# Fitting a nanobody to a YlxR domain protein

How can a binder cover greasy side chains while also satisfying the charges and backbone groups around them? This site on a YlxR domain-containing protein from Mollicutes poses that problem. Leucines and aromatic rings lie among lysines and polar loops, and any polar group that gives up its water needs a new partner.

The target sequence: MMKMKKILKKTNTKIYMIKNNLRKDVVSKEMLDKSALIRVVLNKNNEIFIDLTYKADGRGVYVKNDLNSVKIAKQKNLLSRGLKTKVDLSIYDELEKLFNEQN

The starting binder, a nanobody: EVQLVESGGGLVQPGGSLRLSCAASGFTFRIRILSWVRQAPGKGLEWIGRIDFYDDTLYNPSLQSLVTISRDNSKNTLYLQMNSLRAEDTATYYCARHNNGTLVLDYWGQGTTVTVSS

Co-folded model of the target and the binder:
């Protein structure tokens, strides 16, 4: 049985979560639930892409699912350090687009 | 702007099944965490469950055997499948969006009413 903090402002609603899916956020260095993190993958073919399925094969690095975290990762090229390889800056542009598609 | 619109409610007989839909617009649906919440007449809000952007679900344990949450990213639509419905499942059902990185629900739909009655 999972326990959760009550966060809804209206009533006694509980939200349950499972804590065994923690990954390190490349920006904050904190361990966060995977549902709060976007995965970026380096596969065997040296392709780097955003993995919105969590199931792509390869080395993964994680950034918190918010635009400010993505901008910090871009400024410091933190995906390159996490994937231990050179990363084209275009991946950060792709990450930023995830927050702009509502336009 | 951000909109969530529930549909699919109505009258259903006990033991029946029903699928509710929540059409989303005004935000990037694919990367958000979404919940279903219900409110029976005269009662407080009861959280049903959530789906994250990796399609992992988490349910209120008291409802887990009765409900399934899914979504269709190509249609920006969240679903709630309910089975073996009972009179106590009579409620207004809401979809709601989680605030980024928290368990707080920042936008709510108007709700769709389900009545389970003979």
């Amino acid at each position: 049985m999972m326990k959760m903090k009550k966060i809804l402002k209206k009533t006694n609603t509980k939200i349950y979560m499972i804590k065994n899916n923690l990954r390190k956020d490349v920006v904050s260095k904190e361990m966060l639930d995977k549902s709060a993190l976007i995965r970026v993958v380096l596969n065997k073919n040296n392709e780097i892409f955003i993995d919105l399925t969590y199931k792509a094969d390869g080395r993964g690095v994680y950034v918190k699912n918010d635009l400010n975290s993505v901008k910090i990762a871009k400024q410091k090229n933190l995906l390159s350090r996490g994937l231990k390889t050179k990363v084209d800056l275009s991946i950060y542009d792709e990450l930023e687009k995830l927050f702009n598609e509502q336009n | 702007e951000v909109q969530l619109v529930e549909s699919g409610g109505g009258l259903v007989q006990p033991g029946g099944s029903l699928r509710l839909s929540c059409a989303a617009s005004g935000f990037t649906f694919r990367i958000r965490i979404l919940s279903w919440v219900r409110q029976a007449p005269g009662k407080g809000l009861e959280w049903i469950g959530r789906i994250d952007f990796y399609d992992d679900t988490l349910y209120n344990p008291s409802l887990q055997s009765l409900v399934t949450i899914s979504r269709d990213n190509s249609k920006n639509t969240l679903y709630l499948q309910m089975n073996s419905l009972r009179a106590e499942d009579t409620a207004t059902y809401y979809c709601a969006r989680h605030n980024n990185g928290t368990l707080v629900l920042d936008y709510w739909g108007q709700g769709t009413t389900v009545t389970v009655s003979s």

All structures and binding outcomes described here are computed predictions, and none comes from an assay.

Residues are numbered sequentially along each chain, without an antibody numbering scheme, and belong to the binder unless marked as the target's. CDR1, CDR2 and CDR3 are the nanobody's three binding loops. Each candidate is made from the running best, initially the starting design, and compared with it.

## Candidate 1

What happens with Arg30 to Trp in CDR1 and Phe53 to Leu in CDR2?

The pair is predicted to diminish binding and is dropped. In the starting design, Arg30 lies against target Leu52 and hydrogen-bonds to its backbone, while Phe53 meets target Ser35, Leu37, Ile38 and Asn65. The edited binder cannot be placed reliably, and the two edits' effects cannot be separated here.

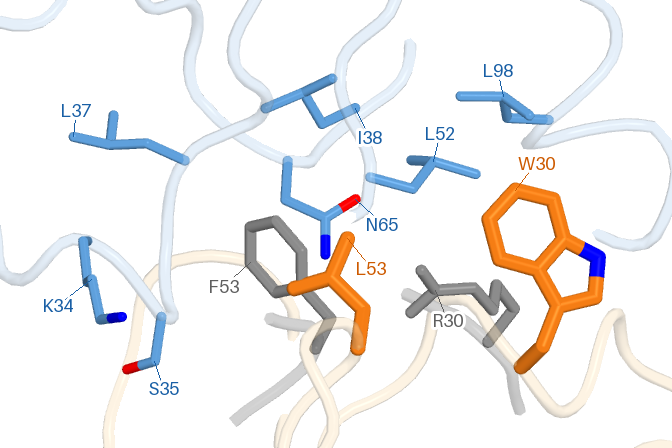
Arg30 to Trp and Phe53 to Leu, with old side chains in gray, new ones in orange, and target residues including Ser35 and Leu52 in blue. Throughout, dashed lines are the polar contacts of just the one model drawn; a bond that most other predictions lack is treated as absent in the text.

## Candidate 2

How does Gly101 to Val in CDR3 fare?

The modelled interface improves greatly, making this the running best. Glycine has no lasting partner, whereas valine rests against target Asp66. The binder shifts, adding hydrogen bonds from Thr28 to the target backbone and from Asn100 to target Asn65, although Leu105 leaves target Leu8. Valine may help both by adding surface and by restraining a flexible loop.

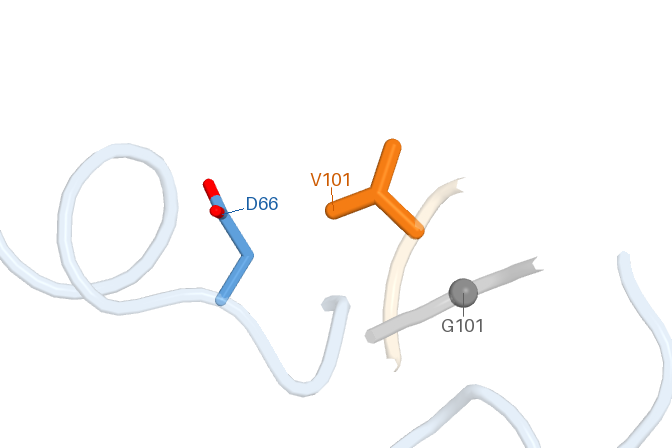
Gly101 to Val beside target Asp66, with the old binder laid onto the new pose.

## Candidate 3

What follows from Phe27 to His in CDR1, with Asp52 to Lys and Tyr54 to His in CDR2?

This candidate comes out far behind in the prediction. In the running best, Phe27 only grazes the target, but Asp52 forms a salt bridge with target Lys34. The binder's Tyr54 fits against that lysine and hydrogen-bonds to the backbone of target Leu37 and Arg39. No dependable arrangement emerges after the edits. Repulsion between lysines and the shorter reach of histidine are both plausible causes.

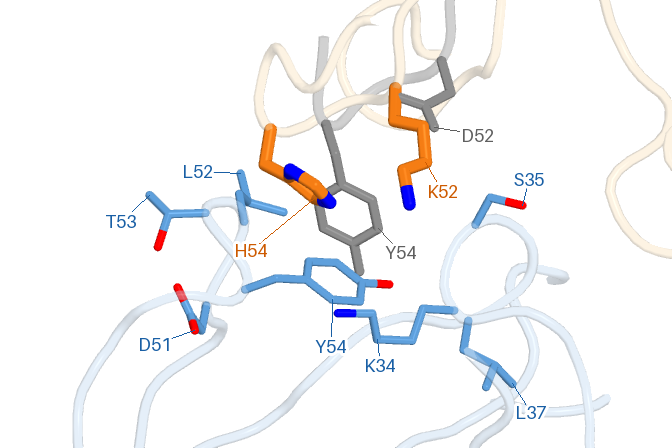
Asp52 to Lys and Tyr54 to His near target Lys34, Ser35 and Leu37.

## Candidate 4

What do Asp55 to Gly in CDR2 and Leu105 to Met in CDR3 do?

Together they are predicted to boost binding, and both are carried forward. Met105 reaches target Ile7, where leucine had no stable contact. Position 55 has no regular partner in either form. The binder moves, and Asp52 loses its salt bridge to target Lys34. The gain could come from methionine's flexible hydrophobic chain, glycine's backbone freedom, or both.

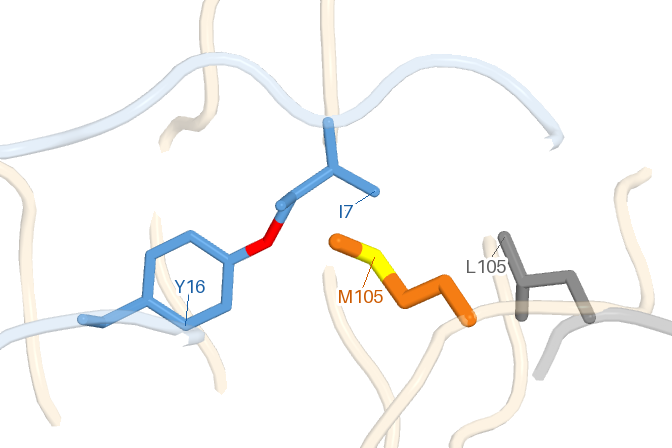
Leu105 to Met with target Ile7 and Tyr16.

## Candidate 5

How does the design respond to Phe53 to Pro in CDR2?

The predicted effect is strongly negative. The phenyl ring lies against target Leu52 and Tyr54, whereas proline only brushes target Ser35 and Leu52. The binder repositions, and its Asn100 loses its hydrogen bonds to target Asn65. Proline probably offers too little reach while constraining the loop's backbone.

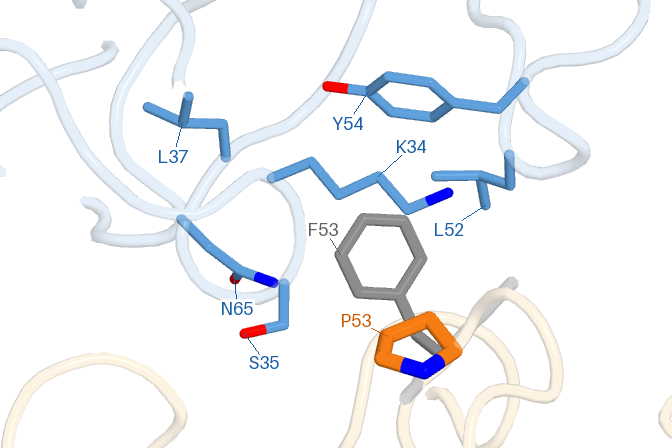
Phe53 to Pro among target Ser35, Leu52, Tyr54 and Asn65.

## Candidate 6

What comes of Val104 to Thr and Met105 to Leu, both in CDR3?

Predicted binding is essentially unchanged, so the running best stays. Thr104 skims target Tyr16, where valine had no settled contact, and position 105 trades target Ile7 for target Leu8. Elsewhere, Asp52 regains its salt bridge while some CDR1 packing is lost. These exchanges appear to balance.

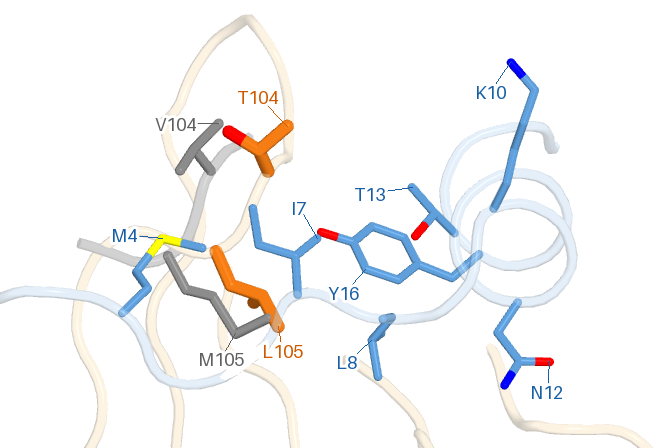
Val104 to Thr and Met105 to Leu near target Ile7, Leu8 and Tyr16.

## Candidate 7

Where do Gly26 to Arg in CDR1 and Asn100 to Met in CDR3 leave the design?

The modelled interface deteriorates sharply. Gly26 sits lightly against the end of the target chain, and the binder's Asn100 hydrogen-bonds to the side chain and backbone of target Asn65. Methionine cannot reproduce that amide chemistry, and arginine may crowd its neighbors. With no trustworthy placement for this candidate, either explanation remains open.

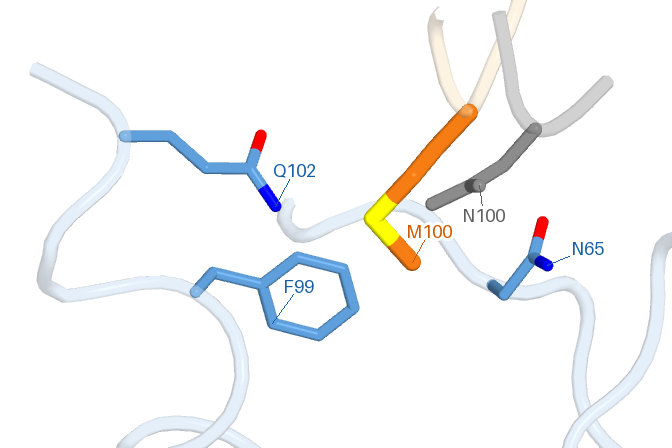
Asn100 to Met with target Asn65, Phe99 and Gln102.

## Candidate 8

What is the effect of Phe53 to Trp in CDR2?

It comes out behind in the prediction. Tryptophan keeps the contact with target Leu52, exchanges target Tyr54 for target Ile38, and hydrogen-bonds to the backbone of target Ser35. However, Ile31 loses target Leu52, and Asn100 loses its bond to the backbone of target Asn65. The larger ring seems to gain local contacts at the expense of the wider fit.

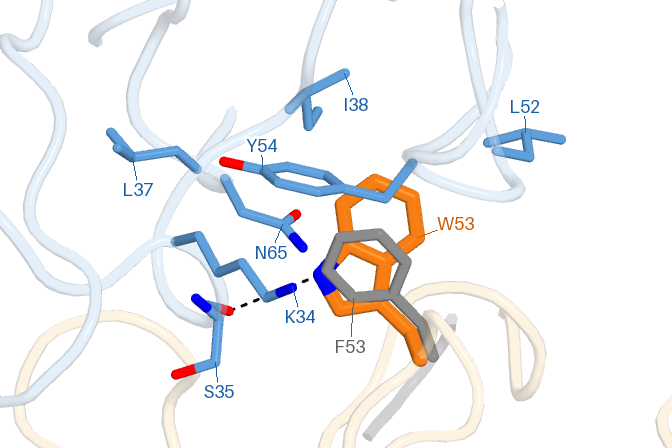
Phe53 to Trp among target Ser35, Ile38 and Leu52.

## Candidate 9

How does Asn100 to Val in CDR3 compare?

The edit is predicted to diminish binding. Valine still touches target Asn65, but the hydrogen bonds disappear, and in the shifted complex Thr28 no longer rests on target Leu98. This suggests that nonpolar contact is an incomplete substitute for an amide facing another amide.

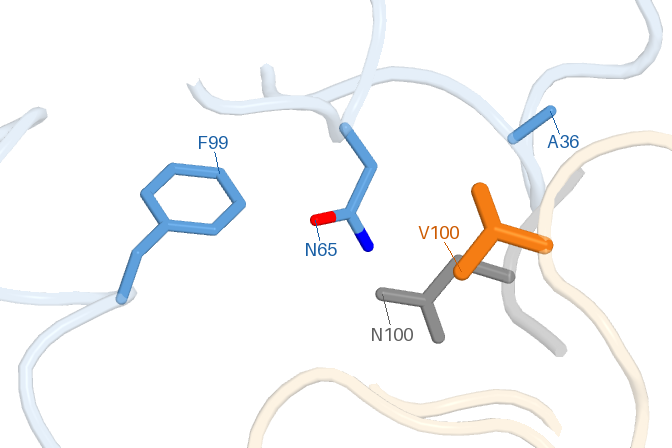
Asn100 to Val near target Ala36, Asn65 and Phe99.

## Candidate 10

What if Phe53 to Trp in CDR2 is paired with Asn100 to Glu in CDR3?

The predicted effect is negative and large. The edits replace the ring that meets target Leu52 and Tyr54 and the amide that bonds to target Asn65, and the new contacts cannot be assigned with confidence. Since Trp53 alone costs less, glutamate probably adds to the penalty. Its side chain brings a charge and cannot donate a hydrogen bond.

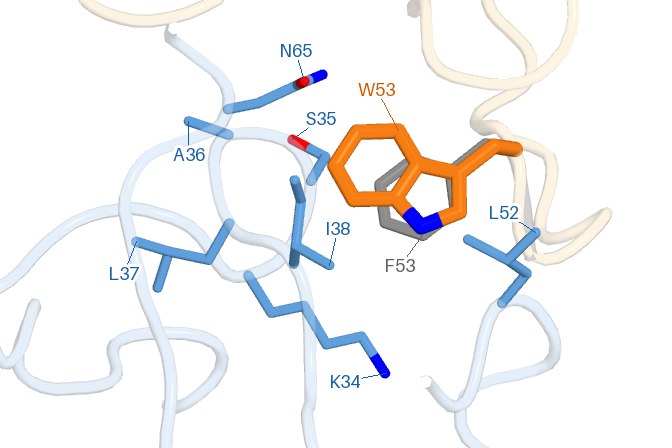
Phe53 to Trp with target Ser35, Leu37, Ile38 and Leu52.

## Candidate 11

What does His98 to Phe in CDR3 bring?

The candidate falls far behind in the prediction. Neither side chain holds a persistent contact with the target, so direct contacts do not explain the result. The binder shifts and Asn100 loses a hydrogen bond to target Asn65, which may mean that His98 helps shape the loop.

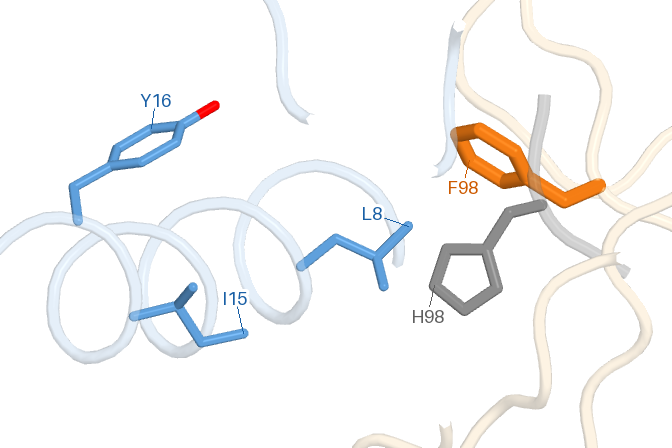
His98 to Phe with target Leu8, Ile15 and Tyr16.

## Candidate 12

How do Tyr54 to Glu and Asp56 to Tyr, both in CDR2, perform?

They are predicted to diminish binding severely. The binder's Tyr54 nestles among target Lys34, Ser35, Thr53 and Tyr54, while Asp56 just reaches target Lys34. The edited complex is too uncertain to interpret. Losing the broad aromatic surface is a likely cause, though removing the acid at position 56 may also matter.

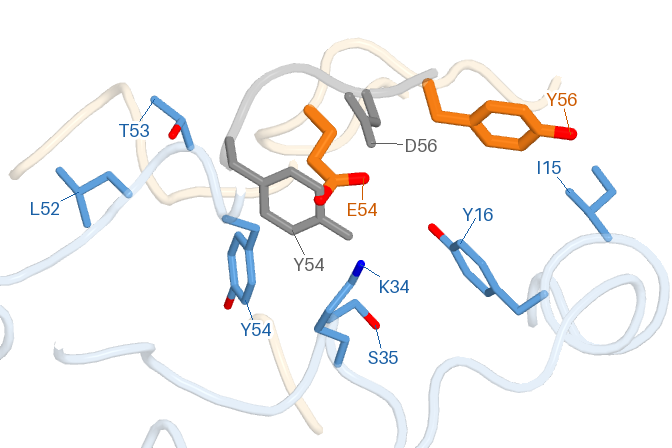
Tyr54 to Glu and Asp56 to Tyr near target Lys34, Ser35, Thr53 and Tyr54.

## Candidate 13

What results from Ile31 to Leu in CDR1?

The modelled interface deteriorates greatly. Leucine retains the contacts with target Leu98 and Phe99, and its backbone still bonds to target Asn65, but it loses target Leu52. Nearby, Thr28 lets go of target Leu98 and Arg30 of target Leu52. Because these isomers differ only in branching, isoleucine's shape probably helps seat this stretch of CDR1.

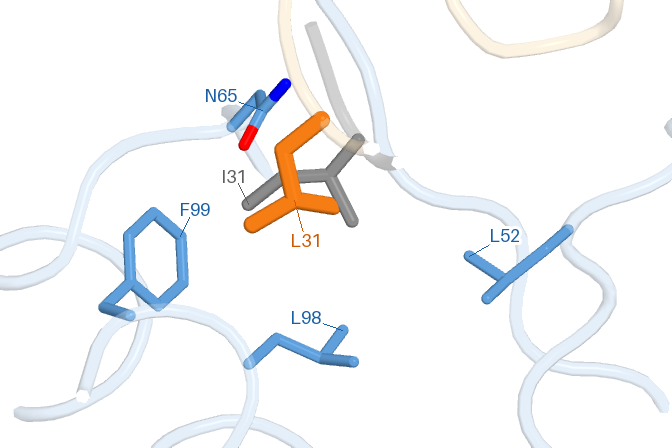
Ile31 to Leu among target Leu52, Asn65, Leu98 and Phe99.

## Candidate 14

How does Arg30 to Ala in CDR1 affect the design?

The prediction is about level, and the edit is not kept. Alanine makes only glancing contact with target Leu52, which arginine lies against. Asn100 loses its hydrogen bonds to target Asn65, while framework residues Leu45 and Trp47 pick up target Lys6 and Thr13, respectively. Arginine appears dispensable here, perhaps because other contacts compensate.

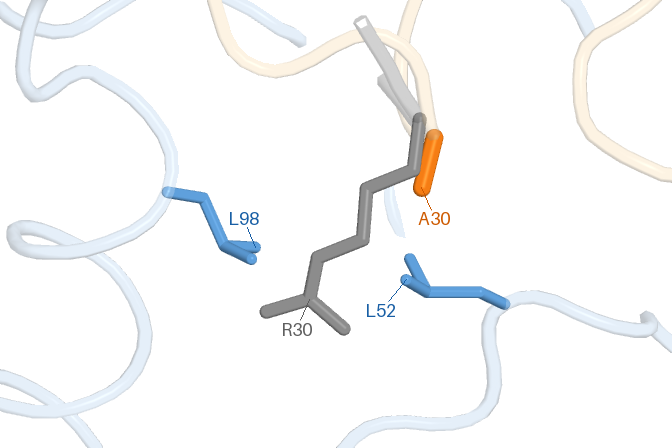
Arg30 to Ala beside target Leu52 and Leu98.

## Candidate 15

What does Phe53 to Leu in CDR2 do on its own?

It comes out ahead in the prediction and becomes the running best. Leucine settles against target Ser35 instead of target Leu52 and Tyr54. Asp52 recovers its salt bridge with target Lys34, and Trp47 meets target Ile15. The smaller hydrophobic side chain may let CDR2 sit more comfortably. This casts suspicion on Trp30 in candidate 1, although the surrounding sequence differs.

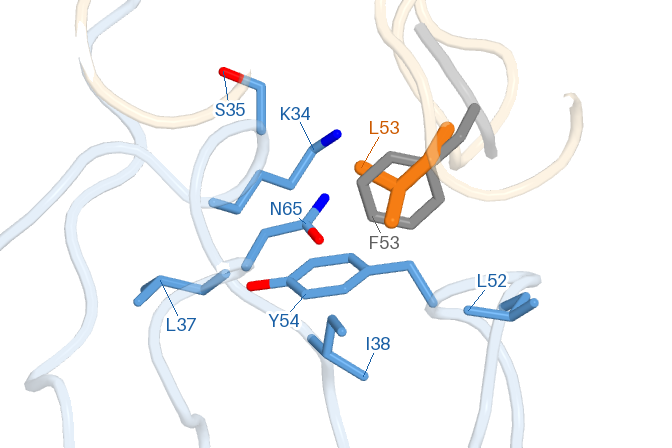
Phe53 to Leu among target Lys34, Ser35, Leu52 and Tyr54.

## Candidate 16

What happens with Ile33 to Thr and Leu34 to Phe in CDR1, plus Leu58 to Tyr in CDR2?

The predicted effect is positive, and all three edits join the running best. Position 58 exchanges packing against target Tyr16 for a hydrogen bond to target Asn21, a plausible use of tyrosine's hydroxyl. Thr33 touches target Ser35 more lightly than isoleucine does, and position 34 has no consistent target partner before or after.

As the binder resettles, Arg30 forms a salt bridge with target Glu101, Thr28 bonds to that glutamate's backbone, and the backbone of Phe27 bonds to target Asn103. The binder's Val101 leaves target Asp66. No single edit can be credited with the gain.

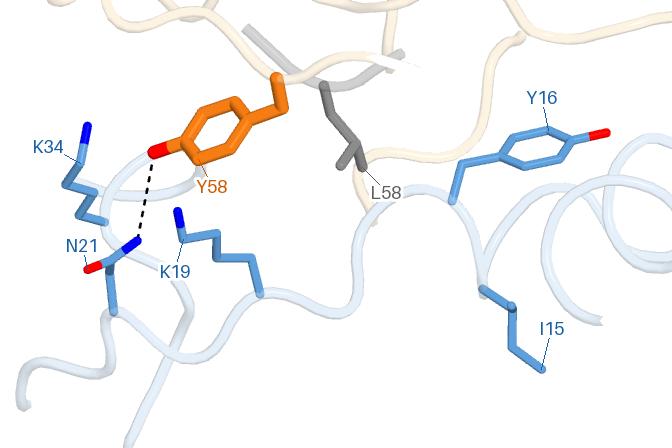
Leu58 to Tyr near target Tyr16, Lys19 and Asn21.

## Candidate 17

How do Arg30 to Ile in CDR1, with Thr102 to Ser and Met105 to Ile in CDR3, fare?

Predicted binding holds about steady, and the running best is retained. Ile30 still lies against target Leu52 but cannot form the salt bridge to target Glu101, and neighboring CDR1 hydrogen bonds to the target's tail disappear. Position 102 remains unengaged, while position 105 loses a faint contact with target Thr13. The contacts do not explain why these losses cost so little.

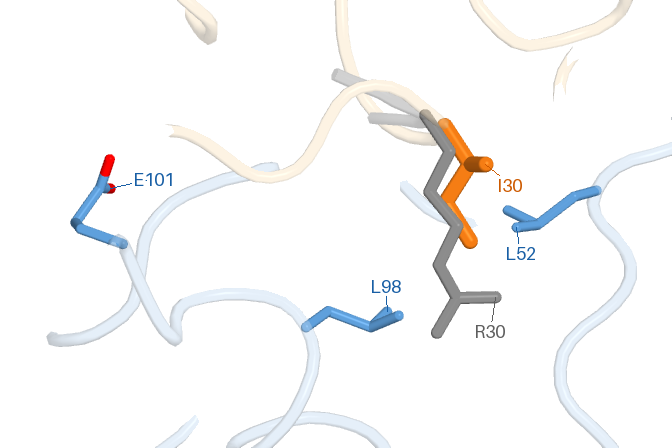
Arg30 to Ile with target Leu52, Leu98 and Glu101.

## The resulting design

Candidate 16 is the best overall, far ahead of the start in predicted binding. It carries Ile33 to Thr, Leu34 to Phe, Phe53 to Leu, Asp55 to Gly, Leu58 to Tyr, Gly101 to Val and Leu105 to Met, and its interface is modelled with confidence.

Its sequence: EVQLVESGGGLVQPGGSLRLSCAASGFTFRIRTFSWVRQAPGKGLEWIGRIDLYGDTYYNPSLQSLVTISRDNSKNTLYLQMNSLRAEDTATYYCARHNNVTLVMDYWGQGTTVTVSS

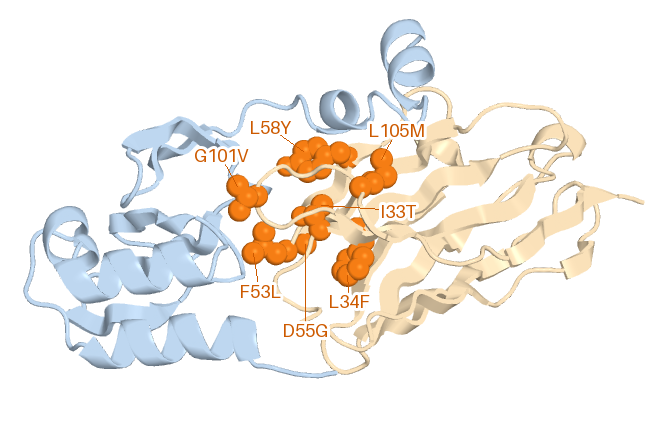
The whole final complex, with the target in pale blue, the binder in pale orange, and side chains that differ from the start as orange spheres.

## What this target wants from a binder

In CDR1, the predictions favor isoleucine at position 31 against target Leu98 and Phe99, with Thr28 bonding to the target backbone nearby. Position 30 is more permissive.

In CDR2, they favor a medium-sized hydrophobic leucine at 53 and a tyrosine at 54, which combines ring packing with hydrogen bonds to the backbone of target Leu37 and Arg39. Acids at 52 and 56 complement target Lys34, and Tyr58 offers a polar partner to target Asn21.

In CDR3, they favor histidine at 98, an asparagine amide at 100 facing target Asn65, and valine over glycine at 101, where it meets target Lys64 in the final model.

The single edits to avoid, by these predictions, are leucine at 31, proline or tryptophan at 53, phenylalanine at 98 and valine at 100. Combinations that replace the binder's Tyr54 along with a neighboring acid are also strongly disfavored.